Changing an antibody Fv against ribosomal protein eL20

The target is large ribosomal subunit protein eL20 from Methanomethylophilaceae: MKAFRITGTYANPRKRQDFSIEMSGIDEVAVREKALSTLGSKHKLKRREIEIESIVEVPRDQVQSHVVQYEIGE

The starting Fv, numbered sequentially along each chain: VH: QVQLQESGPGLVEPSGTLSLTCAVSGGSISSWTSWTWVRQTPGTGLEWIGEINYDGKPNYNPSLKSRVTISVDKSKNQFSLKLSSVIAADTAAYYCARTGEFSTSLVYWGQGTLVTVSS VL: DIQMTQSPSSLSASVGDRVSITCRASQNVRSLRNWYQQKPGKAPKLLINAASNRQSGVPSRVSGSGSGTDFTLTISSLQSEDFATYYCQQGYNVPRTFGQGTKVEIK

Predicted complex (target, then binder):
């Protein structure tokens, strides 16, 4: 399990909104799917309305989400 | 419309504890927003103090070391700042703020409150 | 910490002028680049987030551009309500650091 920071923007009815979230996963493909599912479910967005701009693996000491830090273990 | 208002003592003695509360109206705390404290002085400008999300786990500015505590009271729809062992350099205007969902940009701001550390 | 260096620290301009404020980040902050406006006695107000996205109520004369390390706020035709102090901020890493500010004054 690795930690990733996913950044980008998504469509809100009239304005694009930024996002920055952290997810645990095996690789970029897994966390991309997690991010799309989370954003789509929460805001009822189609995948075309979500633009992922970066996915970066984050070292343990730079992880900001305590849940993700727990999930990636020691 | 989300509105934020700071409250607390405007004067704190050196080595004491600065304690502020931010009351939130027009919206509820959620797990995909962060509740943030920022302070401002003419000499240092805007300084990000720390943030806390709904799950109660804060992130703090390392420059404030372990002197800072940010916590949430969900039953009152409030979050708070405590800064211990205050010195003159902690005299500032203190703002509470909130991000948008999934965001780190500060969309909603309180009006600010001046806190003076007396000599 | 990511250092945010803002330039210039102040400028004087007339109504109708085009002004630009630049910000340099010590590390790539991706699109997590914000601009705030602050008037005396008031809280900062978010103008631009996500590098170039204008907030509700922000006029089209205000725009953001640039890269994750060098980025610019431009006011294409300065109006009287634009005289204020402007701050850049990165939201990529904790602490979410601000630039030192740029005061825009009437000439």
């Amino acid at each position: 399990m690795k930690a990733f920071r996913i950044t980008g923007t998504y469509a809100n009815p009239r304005k694009r909104q930024d996002f920055s979230i952290e997810m645990s996963g095996i690789d970029e493909v897994a966390v991309r799917e997690k991010a799309l599912s989370t954003l789509g479910s929460k805001h009822k967005l189609k995948r075309r309305e979500i633009e992922i701009e970066s996915i970066v693996e984050v070292p343990r000491d730079q992880v900001q989400s305590h849940v993700v830090q727990y999930e990636i273990g020691e | 419309q989300v509105q934020l208002q700071e409250s607390g003592p405007g004067l704190v003695e050196p080595s004491g504890t600065l304690s502020l509360t931010c009351a939130v109206s027009g919206g509820s705390i959620s797990s995909w927003t962060s509740w943030t404290w920022v302070r401002q002085t003419p000499g240092t400008g805007l300084e990000w103090i720390g943030e806390i999300n709904y799950d109660g786990k804060p992130n703090y500015n390392p420059s404030l070391k372990s002197r800072v505590t940010i916590s949430v009271d969900k039953s009152k729809n409030q979050f708070s700042l405590k800064l211990s062992s205050v010195i003159a350099a902690d005299t500032a205007a203190y703002y509470c703020a909130r991000t948008g969902e999934f965001s780190t940009s500060l969309v909603y701001w309180g009006q600010g409150t001046l806190v003076t550390v007396s000599s | 910490d990511i250092q945010m260096t803002q330039s210039p620290s102040s400028l004087s301009a007339s109504v109708g002028d085009r002004v630009s404020i630049t910000c340099r980040a010590s590390q790539n902050v991706r699109s997590l680049r914000n601009w705030y406006q602050q008037k005396p006695g008031k809280a900062p107000k978010l103008l631009i987030n996500a590098a170039s996205n204008r907030q509700s109520g922000v006029p089209s004369r205000v725009s953001g551009s640039g890269s994750g390390t060098d980025f610019t706020l431009t006011i294409s035709s300065l109006q009287s309500e634009d005289f204020a102090t402007y701050y850049c901020q990165q939201g990529y890493n904790v602490p979410r650091t601000f630039g030192q500010g740029t005061k825009v004054e009437i000439k």

Every structure and every effect on binding described here comes from computation, not from experiment.

1. Q: What does heavy-chain Ser105Gly with light-chain Gln55Met/Tyr92His do to the starting design, our first parent? A: Predicted binding is far weaker. In the parent, Ser105 in CDR-H3 hydrogen-bonds to target Asp18, Gln55 grazes target Lys15, and Tyr92 in CDR-L3 lies against target Arg5 and Thr7. The variant cannot be placed reliably. Losing a hydroxyl and shrinking a ring could both matter, but their effects cannot be separated.

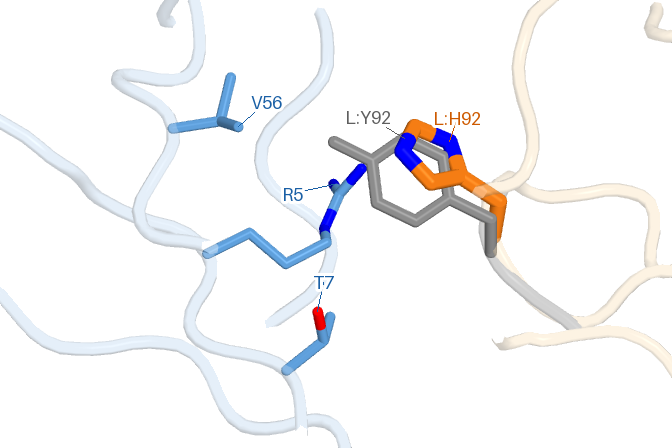
Light-chain Tyr92His, overlaid on the parent's pose near target Arg5, Thr7 and Val56, with the old side chain gray, the new one orange and target residues blue. The close-ups each come from a single predicted structure, whose polar contacts are dashed; the text counts only contacts that most of the models share.

2. Q: How does light-chain Ala50Gln fare in CDR-L2? A: It is predicted to be deleterious. Ala50 sits against Asp18 on a target strand, and with glutamine the binding pose becomes uncertain. A spot that suits a methyl group may lack room for a longer, polar side chain.

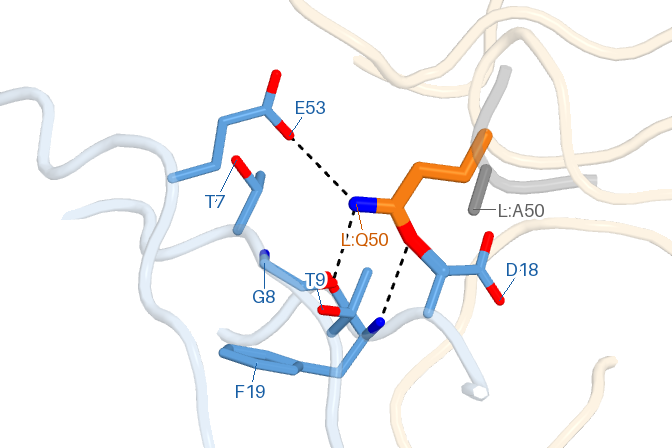
Light-chain Ala50Gln beside target Thr7, Asp18 and Glu53.

3. Q: What about light-chain Arg54Leu, in the same loop? A: The change is predicted to be neutral, and the parent stays. Arg54 hydrogen-bonds to target Lys15 through its own backbone, whereas leucine only brushes that residue. Neither this bond nor the positive charge seems to count for much.

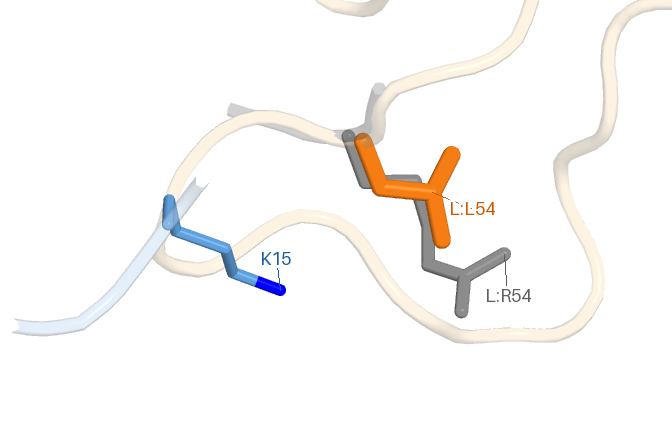
Light-chain Arg54Leu with target Lys15.

4. Q: What follows from heavy-chain Ser103Val in CDR-H3? A: The design ranks lower. Ser103 both touches and hydrogen-bonds to target Asp18, while the valine variant has no dependable pose. Valine probably puts a branched, nonpolar group where the carboxylate needs a hydrogen-bond donor.

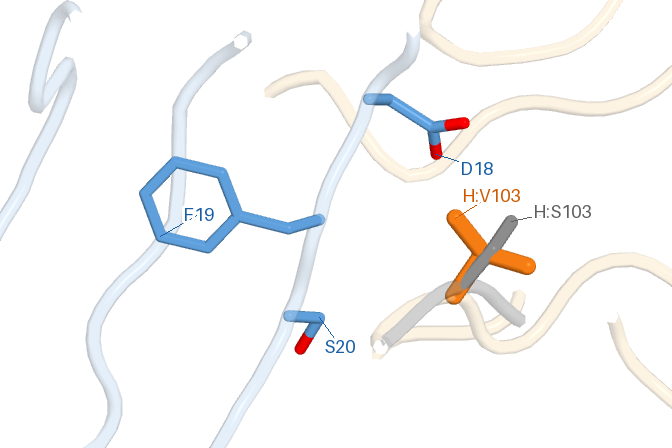
Heavy-chain Ser103Val beside target Asp18, Phe19 and Ser20.

5. Q: How does light-chain Asn53Asp/Tyr92Ser/Arg96Tyr compare with the parent? A: It ranks far lower. In the parent, Asn53 hydrogen-bonds to the backbone of target Arg16, Tyr92 covers target Arg5 and Thr7, and Arg96 hydrogen-bonds to target Gln64. The changes remove a donor, a ring and a positive charge at once, and no convincing complex emerges to show which matters most.

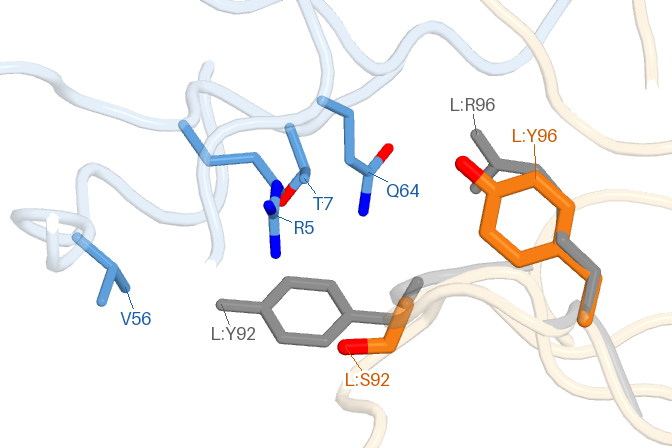
Light-chain Tyr92Ser/Arg96Tyr, overlaid on the parent's pose near target Arg5, Thr7, Val56 and Gln64.

6. Q: What happens with light-chain Arg30Gln in CDR-L1? A: Predicted binding is about the same, so the parent is retained. Arg30 rests on target Ser54, while glutamine just skims Ser54 and Val56. The bond from heavy-chain Ser105 to target Asp18 also disappears. Both contacts appear dispensable in this setting.

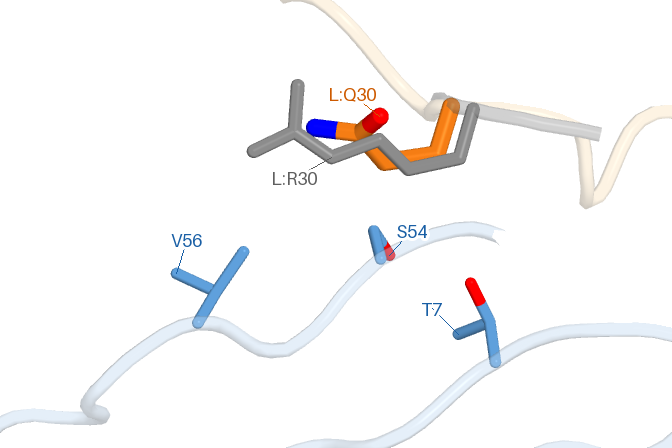
Light-chain Arg30Gln near target Thr7, Ser54 and Val56.

7. Q: What comes of pairing heavy-chain Phe102Asn with light-chain Leu32Tyr? A: The pair is expected to hurt greatly. Phe102 nestles among target Tyr10, Phe19, Ile21, Thr38, Leu39, Lys42 and His43, between strands and a helix, and forms a backbone-to-backbone bond with target Ser20. Leu32 contacts target Thr7, Asp18 and Ser20. The variant's pose is unresolved. Asparagine is a poor chemical match for that largely hydrophobic pocket, though crowding by tyrosine could also contribute.

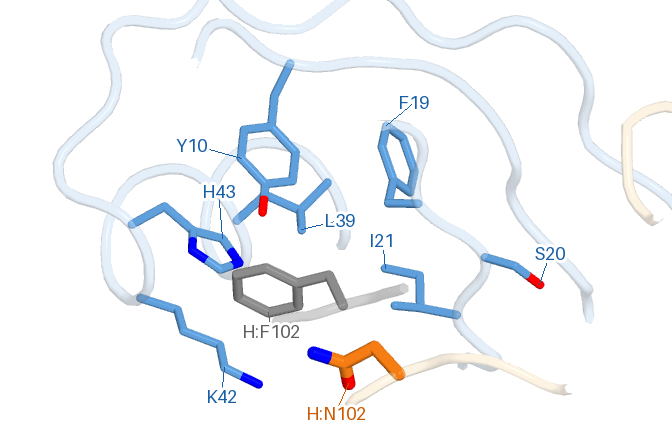
Heavy-chain Phe102Asn among target Tyr10, Phe19, Ile21, Leu39 and His43.

8. Q: Where does light-chain Ser31Asn, in CDR-L1, leave us? A: It is predicted to be beneficial and becomes the parent. Serine hydrogen-bonds to target Glu53. Asparagine keeps that bond, packs against Glu53 and adds a bond to the backbone of target Gly8. Its longer reach apparently outweighs a lost bond between light-chain Asn53 and the backbone of target Arg16.

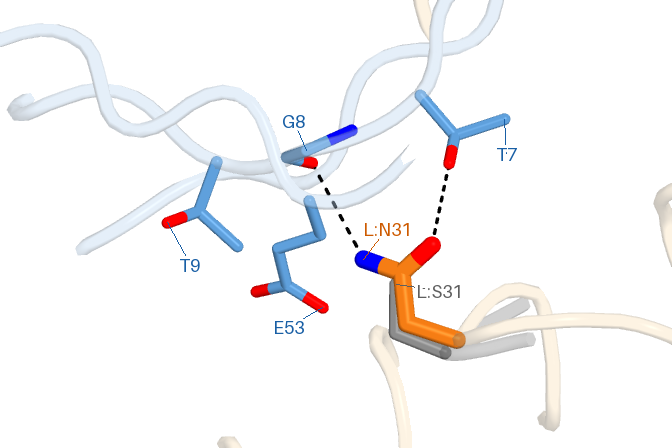
Light-chain Ser31Asn with target Thr7, Gly8, Thr9 and Glu53.

9. Q: How does heavy-chain Ser105Tyr with light-chain Tyr92Met perform? A: Predicted binding is much weaker. In the parent, Ser105 bonds to target Asp18, while Tyr92 packs against target Arg5 and Thr7 and bonds through its backbone to target Gln64. The variant finds no trustworthy pose. Bulk beside Asp18, the missing ring at light-chain 92, or both may be responsible.

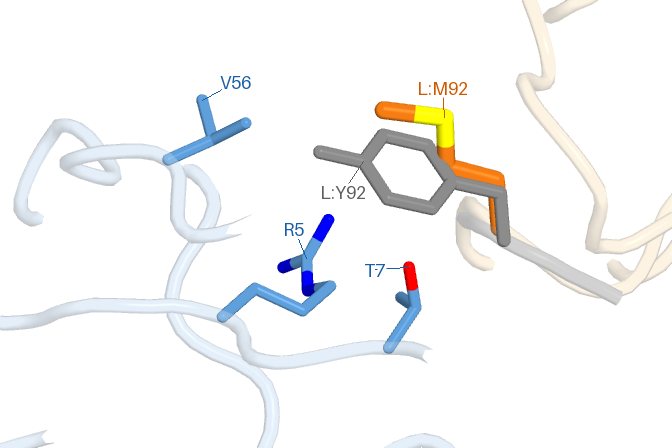
Light-chain Tyr92Met, overlaid on the parent's pose near target Arg5, Thr7 and Val56.

10. Q: And heavy-chain Asp55Tyr with light-chain Tyr92Trp? A: This design ranks higher and is carried forward. Asp55 in CDR-H2 hardly reaches target Val67, but tyrosine bonds to the backbone of target Glu22 and packs against target Gln64 and Ser65. Trp92 keeps the old contacts, extends to target Val56 and adds a backbone bond to target Arg5. Heavy-chain Asn53, Tyr54 and Thr104 gain hydrogen bonds, while heavy-chain Trp32, Asn59 and Phe102 each lose a contact. Both larger side chains plausibly help by covering more surface, though neither is tested alone.

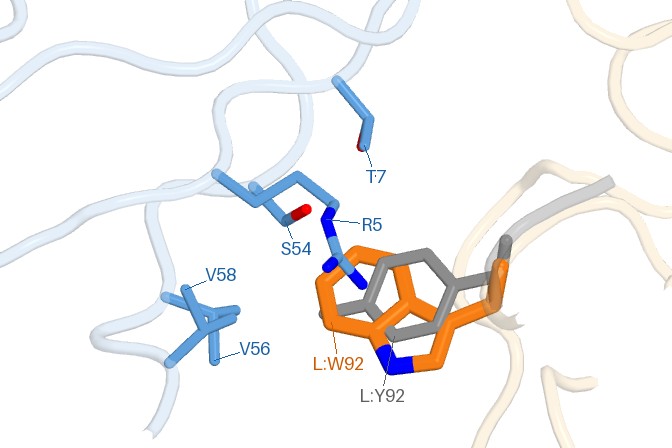
Light-chain Tyr92Trp with target Arg5, Thr7 and Val56.

11. Q: What is the effect of light-chain Asn49Lys/Arg96Lys? A: It is expected to hurt. Framework residue Asn49 touches target Asp18 and bonds to its backbone, whereas lysine bonds to target Gln17 instead. Lys96 preserves arginine's bond to target Gln64. Heavy-chain Ser103 loses a bond to Gln17, and packing on Gln64 passes from heavy-chain Tyr55 to light-chain Val94. The weakened hold around Asp18 is a plausible cause, but is not isolated.

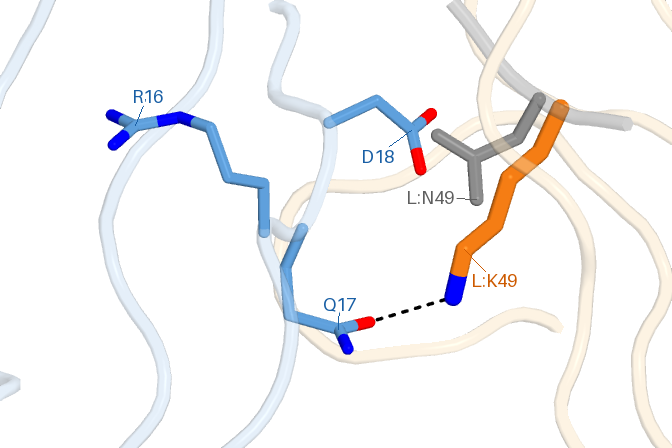
Light-chain Asn49Lys beside target Arg16, Gln17 and Asp18.

12. Q: How does the complex respond to heavy-chain Thr104Tyr in CDR-H3? A: The change is predicted to be strongly deleterious. Thr104 bonds to target Asp18 through its backbone, and with tyrosine no credible pose remains. Tyrosine has the same backbone atoms, so the likelier problem is a ring that crowds the interface or reshapes the loop.

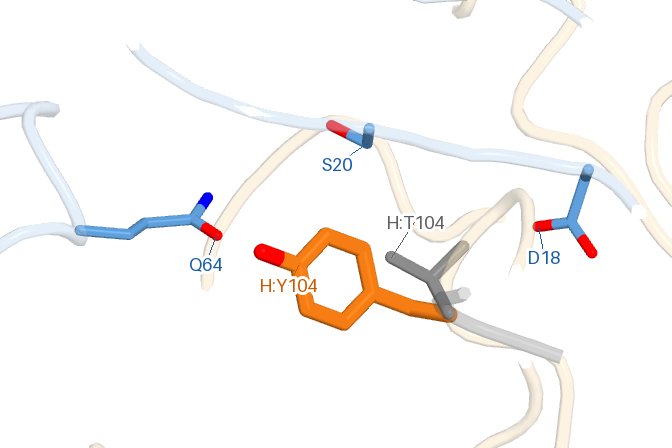
Heavy-chain Thr104Tyr, overlaid on the parent's pose near target Asp18, Ser20 and Gln64.

13. Q: What about heavy-chain Glu101Met with light-chain Asn31Val/Trp92Phe? A: Predicted binding is weaker. Met101 keeps the backbone bond to target Tyr10 and the packing on target His43, but loses glutamate's hydrogen bond to His43. Val31 touches target Gly8 and Glu53 without asparagine's bonds to target Thr7 and Gly8. Phe92 still covers target Arg5 and Thr7, yet gives up target Val56 and the backbone bond to target Gln64. Any of these losses could contribute.

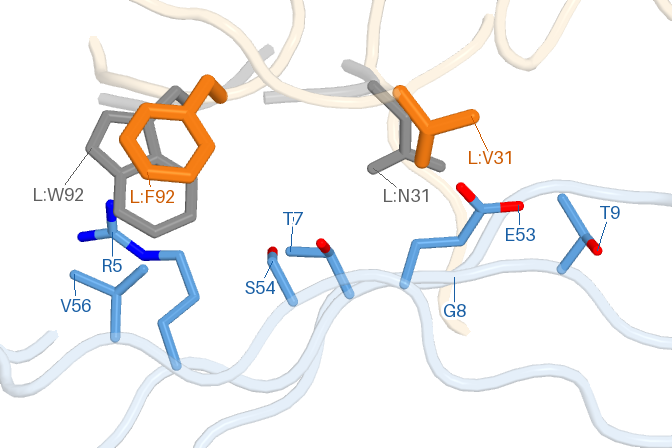
Light-chain Trp92Phe and Asn31Val near target Arg5, Thr7, Gly8, Glu53 and Val56.

14. Q: What does heavy-chain Tyr55Trp do in CDR-H2? A: The design ranks about level with the parent, which stays. Tyrosine bonds to the backbone of target Glu22 and lies against target Gln64 and Ser65. Tryptophan lacks that bond and packs against Glu22 and Ser65. Aromatic coverage may matter more here than the particular hydrogen bond.

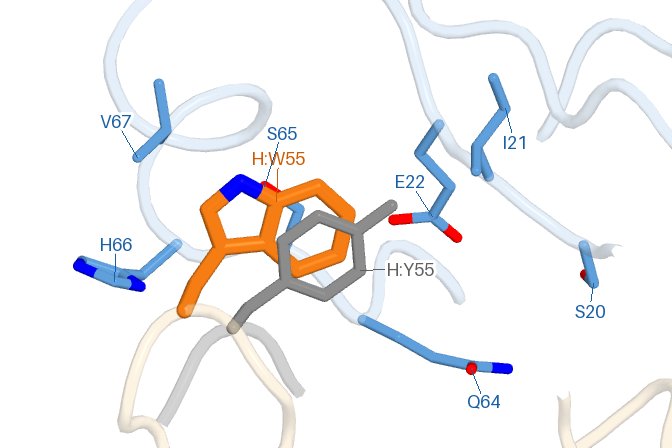
Heavy-chain Tyr55Trp with target Glu22, Gln64 and Ser65.

15. Q: How does heavy-chain Pro58Thr, further along that loop, turn out? A: It is expected to help and becomes the parent. Neither residue makes a lasting contact with the target in these models, so the effect is presumably indirect. Heavy-chain Asn53 shifts its bond from the backbone of target Gln64 to the side chain, and heavy-chain Lys57 and Asn59 now engage Gln64 too. Light-chain Leu32 and Trp92 each lose a contact. Removing proline's constraint may let the loop settle around Gln64.

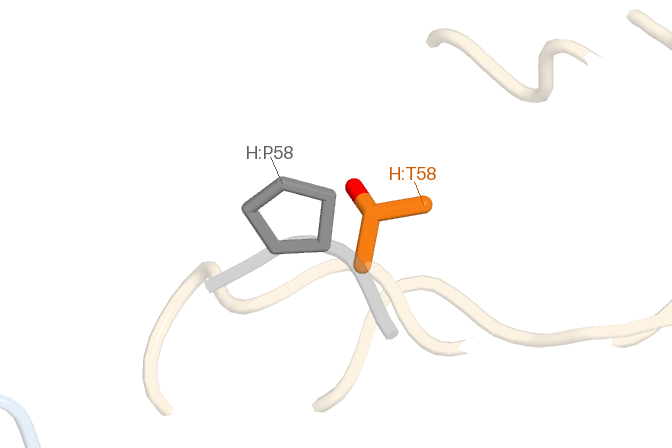
Heavy-chain Pro58Thr, with no target residue close enough to be drawn.

16. Q: What results from heavy-chain Ser31Asp/Phe102Ile with light-chain Asn31Leu? A: Predicted binding is stronger, and the changes are kept. Heavy-chain position 31 in CDR-H1 has no persistent target contact either way. Ile102 retains the backbone bond to target Ser20 and the packing on target Ile21 and His43, trading target Leu39 for Tyr10 and Phe19. Light-chain Leu31 gives up a bond to target Thr7 and packs against target Thr7, Gly8 and Glu53. Better nonpolar fit is a reasonable inference, but no single change can take the credit.

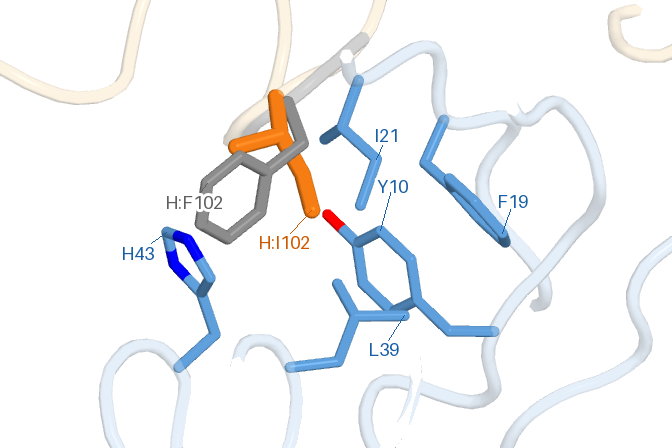
Heavy-chain Phe102Ile among target Tyr10, Phe19, Ile21, Leu39 and His43.

Design 16 is the best overall, with a confidently modelled interface and far stronger predicted binding than the start. It carries heavy-chain Ser31Asp/Asp55Tyr/Pro58Thr/Phe102Ile and light-chain Ser31Leu/Tyr92Trp.

Its sequence is: VH: QVQLQESGPGLVEPSGTLSLTCAVSGGSISDWTSWTWVRQTPGTGLEWIGEINYYGKTNYNPSLKSRVTISVDKSKNQFSLKLSSVIAADTAAYYCARTGEISTSLVYWGQGTLVTVSS VL: DIQMTQSPSSLSASVGDRVSITCRASQNVRLLRNWYQQKPGKAPKLLINAASNRQSGVPSRVSGSGSGTDFTLTISSLQSEDFATYYCQQGWNVPRTFGQGTKVEIK

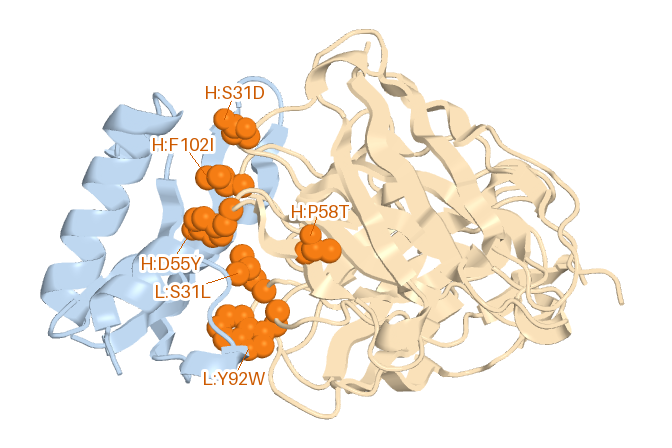
The final complex, with the target pale blue, the binder pale orange and side chains that differ from the start as orange spheres.

What does this target want from a binder? The predictions favor a CDR-H3 that runs along the target strand from Gln17 to Ser20. That means a hydrophobic side chain, isoleucine or phenylalanine, at heavy-chain 102, and small hydroxyl-bearing residues at 103 to 105 to hydrogen-bond with target Asp18. Heavy-chain Glu101, which bonds to target His43, and light-chain Asn49 and Ala50, beside Asp18, appear worth keeping.

On the flanks, the predictions favor tryptophan at light-chain 92 over target Arg5, Thr7 and Val56, and asparagine or leucine at light-chain 31 beside target Gly8 and Glu53. They also favor a large aromatic residue at heavy-chain 55 and threonine over proline at heavy-chain 58, with neighboring polar side chains bonding to target Gln64. Light-chain 30 and 54 seem tolerant.

The main things to avoid are added bulk and lost donors around target Asp18. A polar residue at heavy-chain 102 and a smaller one at light-chain 92 also look unfavorable, although both are seen only alongside other changes.